The starting design is a nanobody modeled against a DRBM domain-containing protein from an unclassified Janthinobacterium. Its CDR1 and CDR2 gather around a glycine-rich loop and a neighboring helix on the target, while CDR3 reaches the stretch beyond that helix.

Target: MSSSNYKYRSLQIEVSLSSYGRGWLAEYSIGGGPFQRCDGRPHRNQELAMNEGKSAAQARVDSMLALTPPLSV

Starting nanobody: QVQLVESGGGLVQAGGSLRLSCAASGSIYGLLFTGWYRQAPGKERELVAAIYIDGITNYADSVKGRFTISRDNAKNTVYLQMNSLKPEDTAVYYCNFIRIDRRTRSIDLIAYWGKGTPVTVSS

Everything said here about binding is estimated from computed structures, and none of it has been tested experimentally. Residues are numbered sequentially along each chain, without an antibody numbering scheme. Each step mutates the parent, the best nanobody so far, which stays in place unless a variant improves on it.

## Step 1: CDR1 and CDR3

The nanobody's G30 grazes target T68, L32 rests on target I30, and L109 lies against target G31. What do G30Y, L32K and L109T do together?

Prediction: They weaken binding sharply, and the model finds no reliable pose. Trading two greasy leucines for polar side chains may be costly, but the mutations cannot be judged separately.

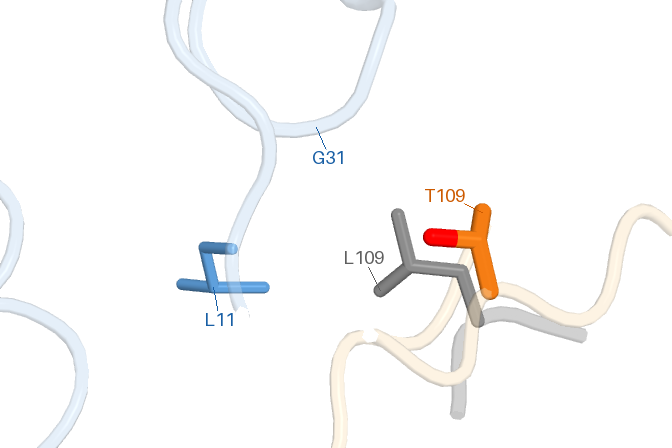
L109T overlaid on the parent's pose near target L11 and G31, with the old side chain gray, the new one orange and target residues blue. Here and below, any dashes link polar atoms that lie close in one sampled model; the text follows the consensus of the predictions, so the two can differ.

## Step 2: Position 56

I56 leans on R60 in the target's helix. How does I56V, one carbon smaller, fare?

Prediction: Binding is essentially unchanged, and the parent stays. Valine still reaches R60, so the extra carbon seems dispensable. Nearby, the nanobody's N58 loses its hydrogen bond to target Q36 at no apparent cost.

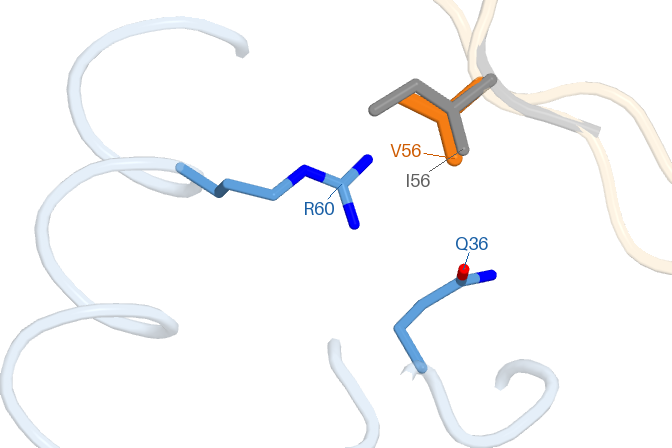
I56V with target Q36 and R60.

## Step 3: Along CDR2

Y52 hydrogen-bonds to the target's P34 backbone and touches P34, R60 and M64. I53 contacts target M64 and L67, while N58 meets target P34 and hydrogen-bonds to Q36 and the F35 backbone. What follows from Y52F, I53R and N58D?

Prediction: Binding is much weaker, with no dependable docking. Losing the tyrosine hydroxyl or placing a negative charge beside a backbone could contribute, though neither is isolated.

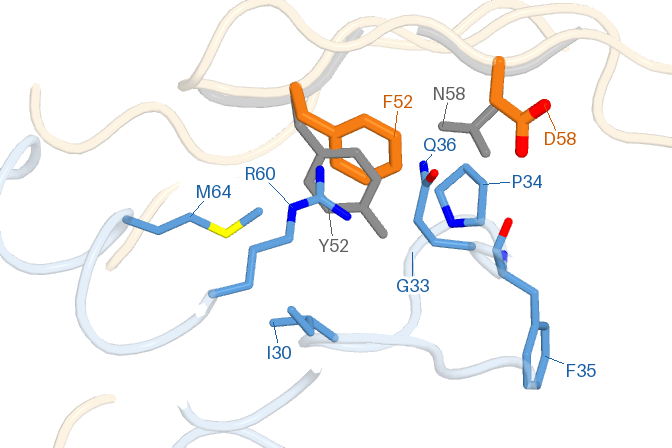
Y52F and N58D on the parent's pose, near target P34, F35 and Q36.

## Step 4: Positions 58 and 102

N58 sits along target P34 to Q36. R102 hydrogen-bonds to the target backbone at L65 and T68 and touches P70, despite lying near the target's positively charged R9. What about N58D with R102G?

Prediction: The pair weakens binding greatly, leaving the pose uncertain. Glycine removes the charge repulsion, but also the whole side chain, whose contacts may matter more. N58D could also be responsible.

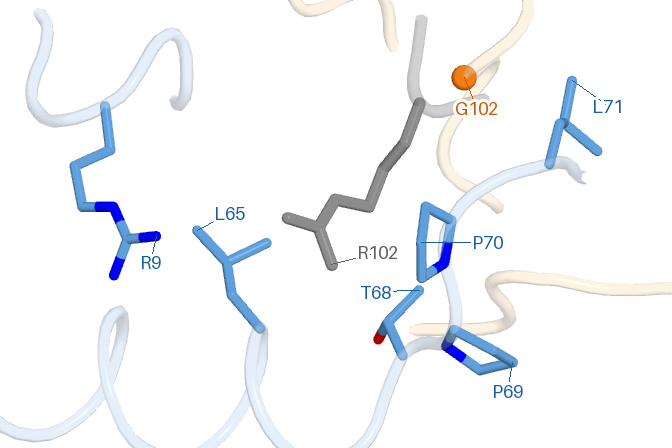
R102G on the parent's pose, near target R9, L65, T68 and P70.

## Step 5: CDR2 and CDR3

I53 lies on target M64 and L67, N58 hydrogen-bonds to target F35 and Q36, and I98 has no lasting contact. How do I53R, N58V and I98V fare?

Prediction: Together they strengthen binding, and this becomes the parent. R53 keeps both contacts and adds a hydrogen bond to the target's L67 backbone. Arginine plausibly suits a helix end, with a stem for packing and a tip for exposed carbonyls. V58 retains only target P34, so the asparagine's hydrogen bonds appear expendable. V98 remains out of contact, and the nanobody's F33 gains target G32. No single mutation can claim the improvement.

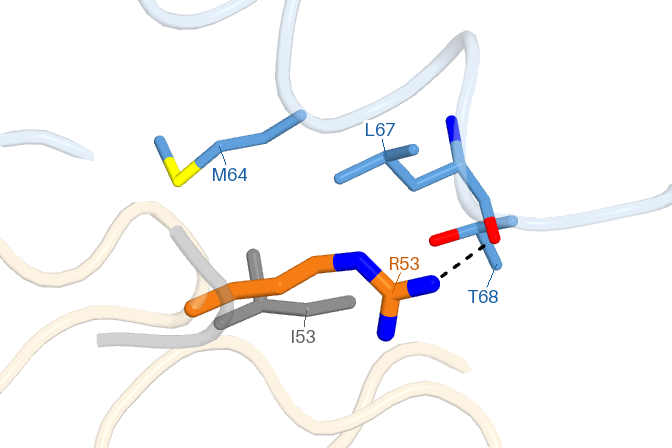
I53R with target M64, L67 and T68.

## Step 6: Positions 32 and 52

L32 now rests on target M64. Y52 spans target G33, P34, R60 and M64, hydrogen-bonding to the P34 backbone. What happens with L32F and Y52F?

Prediction: Binding weakens. F32 touches target I30 and M64, and F52 keeps most of its packing but cannot make the hydrogen bond. The nanobody's F33 also loses target G32. The missing hydroxyl is a plausible cause, as is extra bulk at 32.

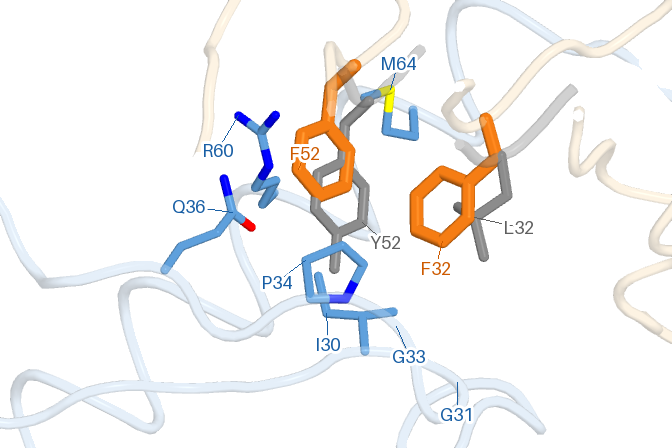
L32F and Y52F near target I30, P34, R60 and M64.

## Step 7: Position 110

I110, in CDR3, has no persistent contact with the target. Does I110Y matter?

Prediction: It strengthens binding and is carried forward. Y110 makes no steady contact either, so the interface does not explain the gain. An effect on CDR3's shape is one possibility.

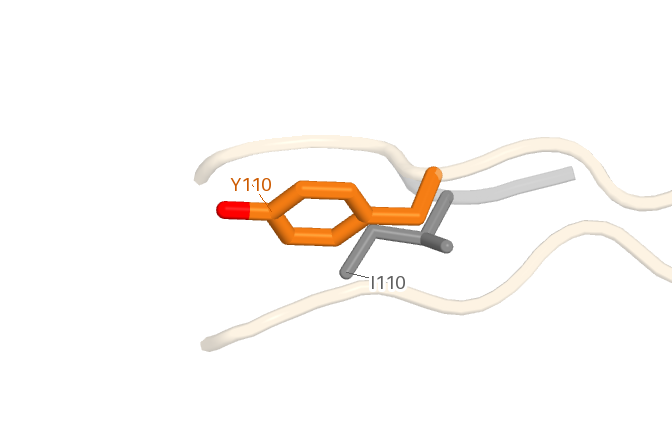
I110Y, with no target residue close enough to show.

## Step 8: All three loops

F33 covers target G32, G33 and P34, and V58 also touches P34. R102 contacts target L65, T68, P70 and L71. What comes of F33V, V58L and R102W?

Prediction: Binding falls steeply, and no convincing complex emerges. Valine probably covers less of the loop than a ring does, and tryptophan is unlikely to reproduce arginine's hydrogen bonding. Their separate effects are unknown.

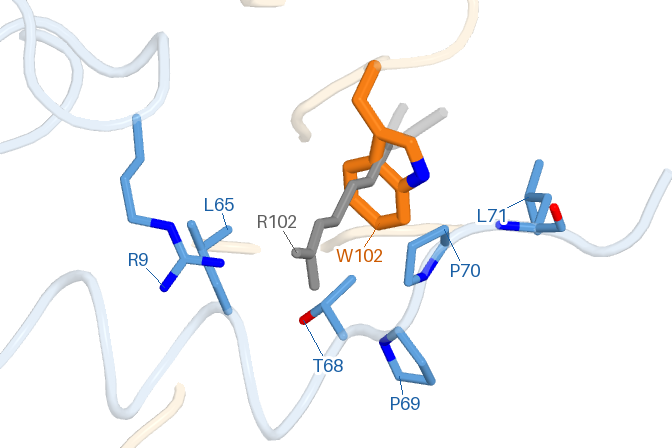
R102W on the parent's pose, near target L65, T68, P70 and L71.

## Step 9: Position 58

V58 touches only target P34. What does the longer side chain of V58M do?

Prediction: The mutation weakens binding, even though methionine reaches target F35 and Q36 as well. The nanobody's Y52 gains a hydrogen bond to the target's I30 backbone but loses R60. Methionine may be nudging that neighbor aside, so more contact need not mean a better fit.

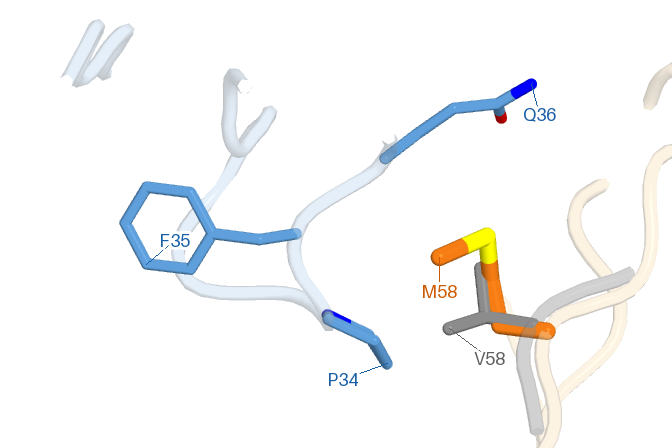
V58M with target P34, F35 and Q36.

## Step 10: Position 33

F33 lies across target G32, G33 and P34. How does F33S fare alone?

Prediction: It weakens binding drastically, and the nanobody has no well-defined placement. Glycines leave backbone exposed and proline offers a nonpolar ring, a natural surface for an aromatic side chain. Small, polar serine probably leaves it uncovered.

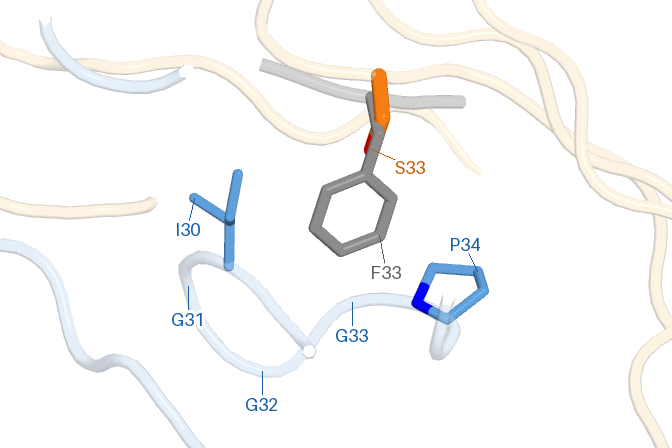
F33S beside the target loop from I30 to P34.

## Step 11: Positions 54, 100 and 102

D54 forms a salt bridge with target R60 and touches M64. I100 rests on target T68, and R102 hydrogen-bonds along the backbone there. What is the effect of D54W, I100W and R102F?

Prediction: Binding is far weaker, without a trustworthy pose. These rings cannot replace the salt bridge or arginine's polar tip, and may crowd the helix. Any of the three could be to blame.

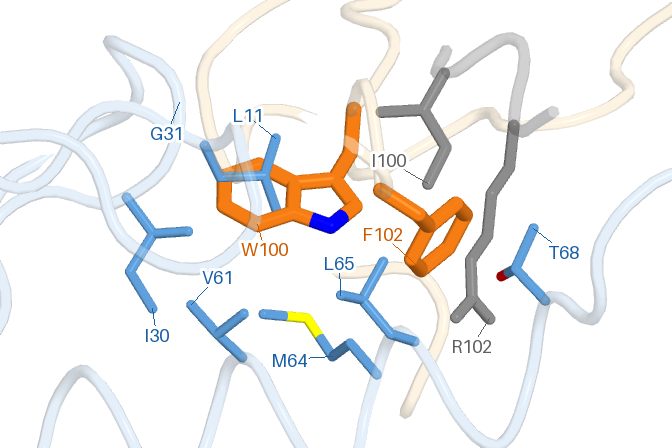
I100W and R102F on the parent's pose, near target M64, L65 and T68.

## Step 12: Positions 52 and 102

Y52 hydrogen-bonds to the target backbone at P34, and R102 does so at L65 and T68. What if Y52I and R102I replace them?

Prediction: The swap weakens binding severely, and the docking is unresolved. Isoleucine's side chain is shorter and cannot hydrogen-bond, which could hurt at either site.

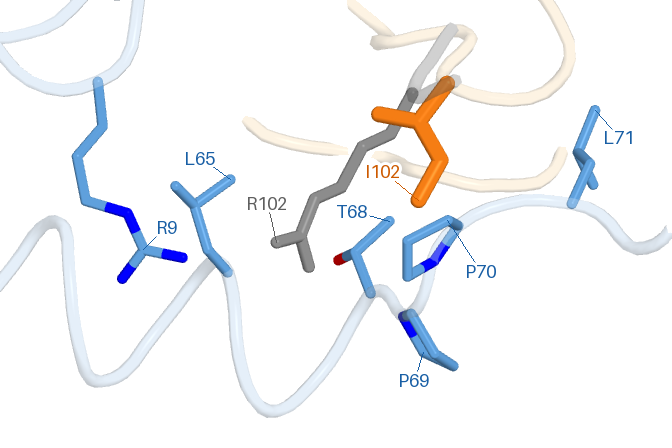
R102I on the parent's pose, near target L65, T68 and P70.

## Step 13: Positions 33, 53 and 102

F33 covers the target's glycine loop. R53 touches target M64 and hydrogen-bonds to L67 and T68, while R102 follows target L65 to L71. How do F33S, R53F and R102G fare?

Prediction: Binding drops heavily, with no credible arrangement found. F33S did this alone, so we learn little about the two arginines.

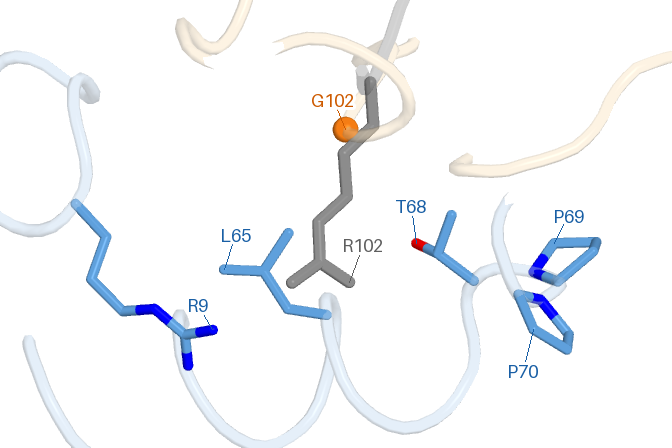
R102G with target R9, L65, T68 and P70.

## Step 14: Positions 50 and 103

A50 touches target P34, and R103 only brushes target P70 and L71. What do A50F and R103Y bring?

Prediction: They strengthen binding, and both enter the parent. F50 sits on target P34 and Y103 settles against L71. The nanobody's D101 also gains target L71, and R102 packs against T68, though Y52 loses target G33. Rings plausibly cover proline and leucine better than the old side chains, but either mutation could supply the gain.

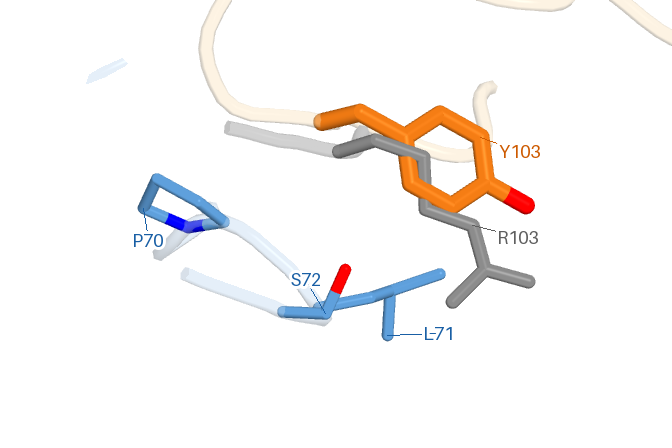
R103Y with target P70, L71 and S72.

## Step 15: Positions 101 and 102

D101 touches target L71. R102 contacts target P70 and hydrogen-bonds to the backbone of L65, T68 and L71. What results from D101G and R102Y?

Prediction: Binding weakens greatly. G101 loses contact, and Y102 touches target T68 and L71 without any of those hydrogen bonds. The nanobody's Y29 and I100 also lose target T68. The missing bonds probably matter, although glycine could loosen the loop too.

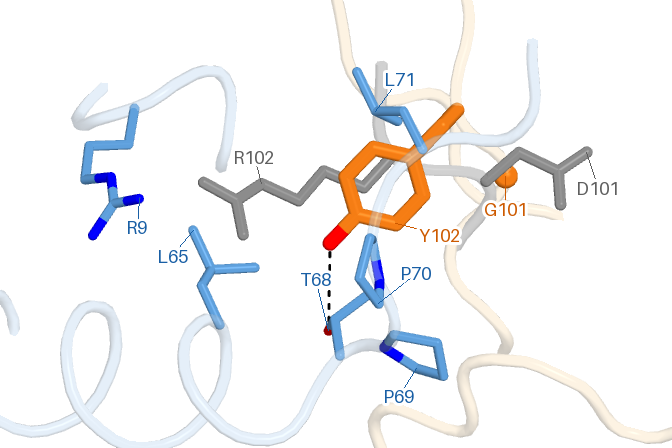
D101G and R102Y near target L65, T68, P70 and L71.

## Step 16: Positions 50 and 53

F50 rests on target P34, while R53 lies along target M64 and L67 and hydrogen-bonds to L67 and T68. What happens when F50A and R53I restore the starting residues?

Prediction: The reversal weakens binding, so the parent stays. A50 and I53 still touch target P34, M64 and L67, but the hydrogen bonds disappear, and the nanobody's Y29 loses target T68 and P69. At least one of F50 and R53 seems to help.

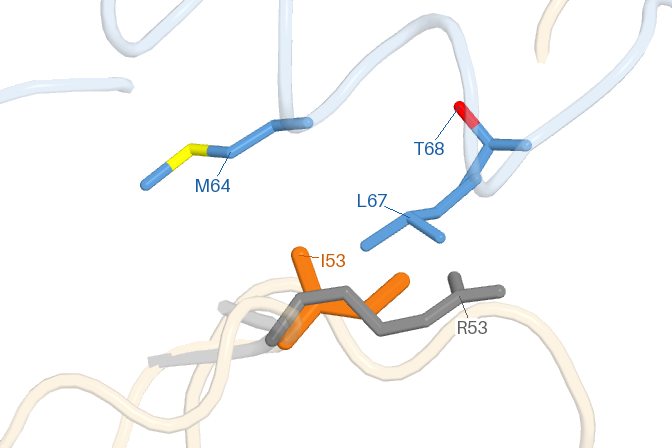
R53I with target M64, L67 and T68.

## Step 17: Positions 33 and 109

F33 covers target G32 to P34, and L109 meets target G31. How about F33V with L109G?

Prediction: Binding is much weaker, and the model cannot settle on a pose. Both mutations remove nonpolar bulk from the same target loop, a likely reason, though their shares are unclear.

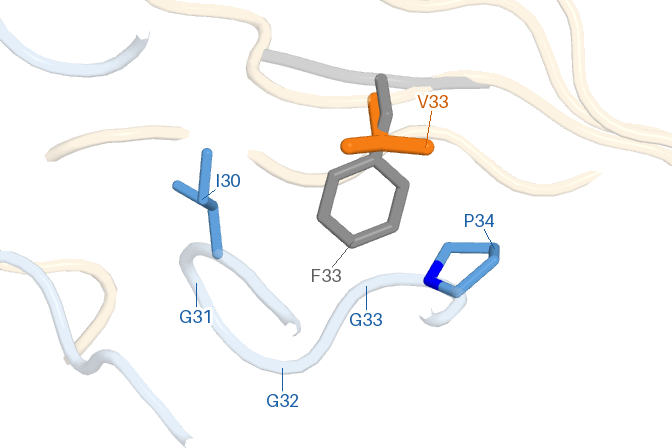
F33V on the parent's pose, beside target G32, G33 and P34.

## Step 18: Position 32

L32 sits against target L11 and M64. What does L32R do?

Prediction: On its own it weakens binding sharply, leaving no reliable complex. Arginine would probably bury a charge between nonpolar side chains, which may also help explain the lysine variant in step 1.

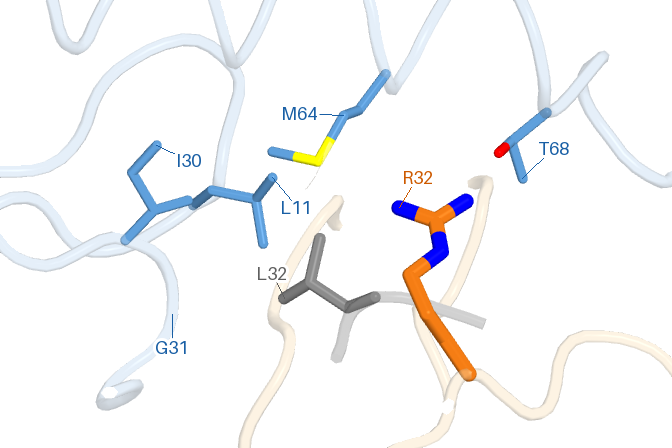
L32R on the parent's pose, near target L11, I30 and M64.

## What this target wants

The best design comes from step 14 and carries A50F, I53R, N58V, I98V, R103Y and I110Y. It is predicted to bind far more strongly than the start, with a confidently modeled interface.

Final nanobody: QVQLVESGGGLVQAGGSLRLSCAASGSIYGLLFTGWYRQAPGKERELVAFIYRDGITVYADSVKGRFTISRDNAKNTVYLQMNSLKPEDTAVYYCNFVRIDRYTRSIDLYAYWGKGTPVTVSS

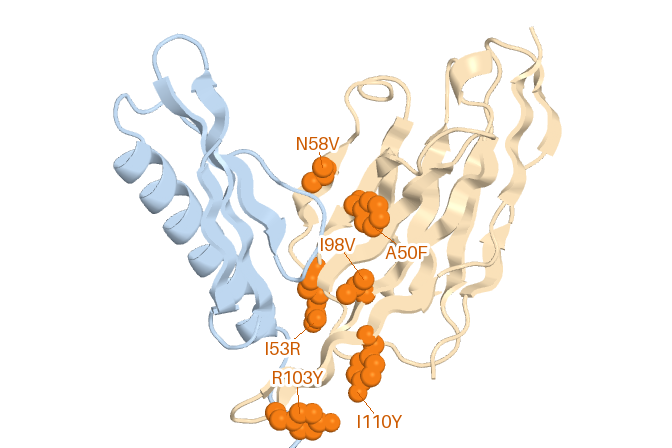
The final complex, with the target pale blue, the nanobody pale orange and side chains that differ from the start as orange spheres.

The predictions favor nonpolar cover over the target's G31 to P34 loop, from the nanobody's F33, F50, Y52 and L109, with compact valine preferred to methionine at 58. They also favor leucine at 32, against target L11 and M64. Single mutations give the clearest evidence for 32, 33 and 58.

Around the target's helix and the stretch beyond it, the favored nanobody pairs D54 with target R60, offers hydrogen bonds from R53 and R102, and sets Y103 on target L71. Every variant lacking R102 is predicted to bind far more weakly, although each carries other mutations. Y110 helps without steady contact, and position 56 accepts isoleucine or valine.

The models argue against a charge at 32, a small side chain at 33 and, less directly, giving up the backbone hydrogen bonds of Y52 and R102.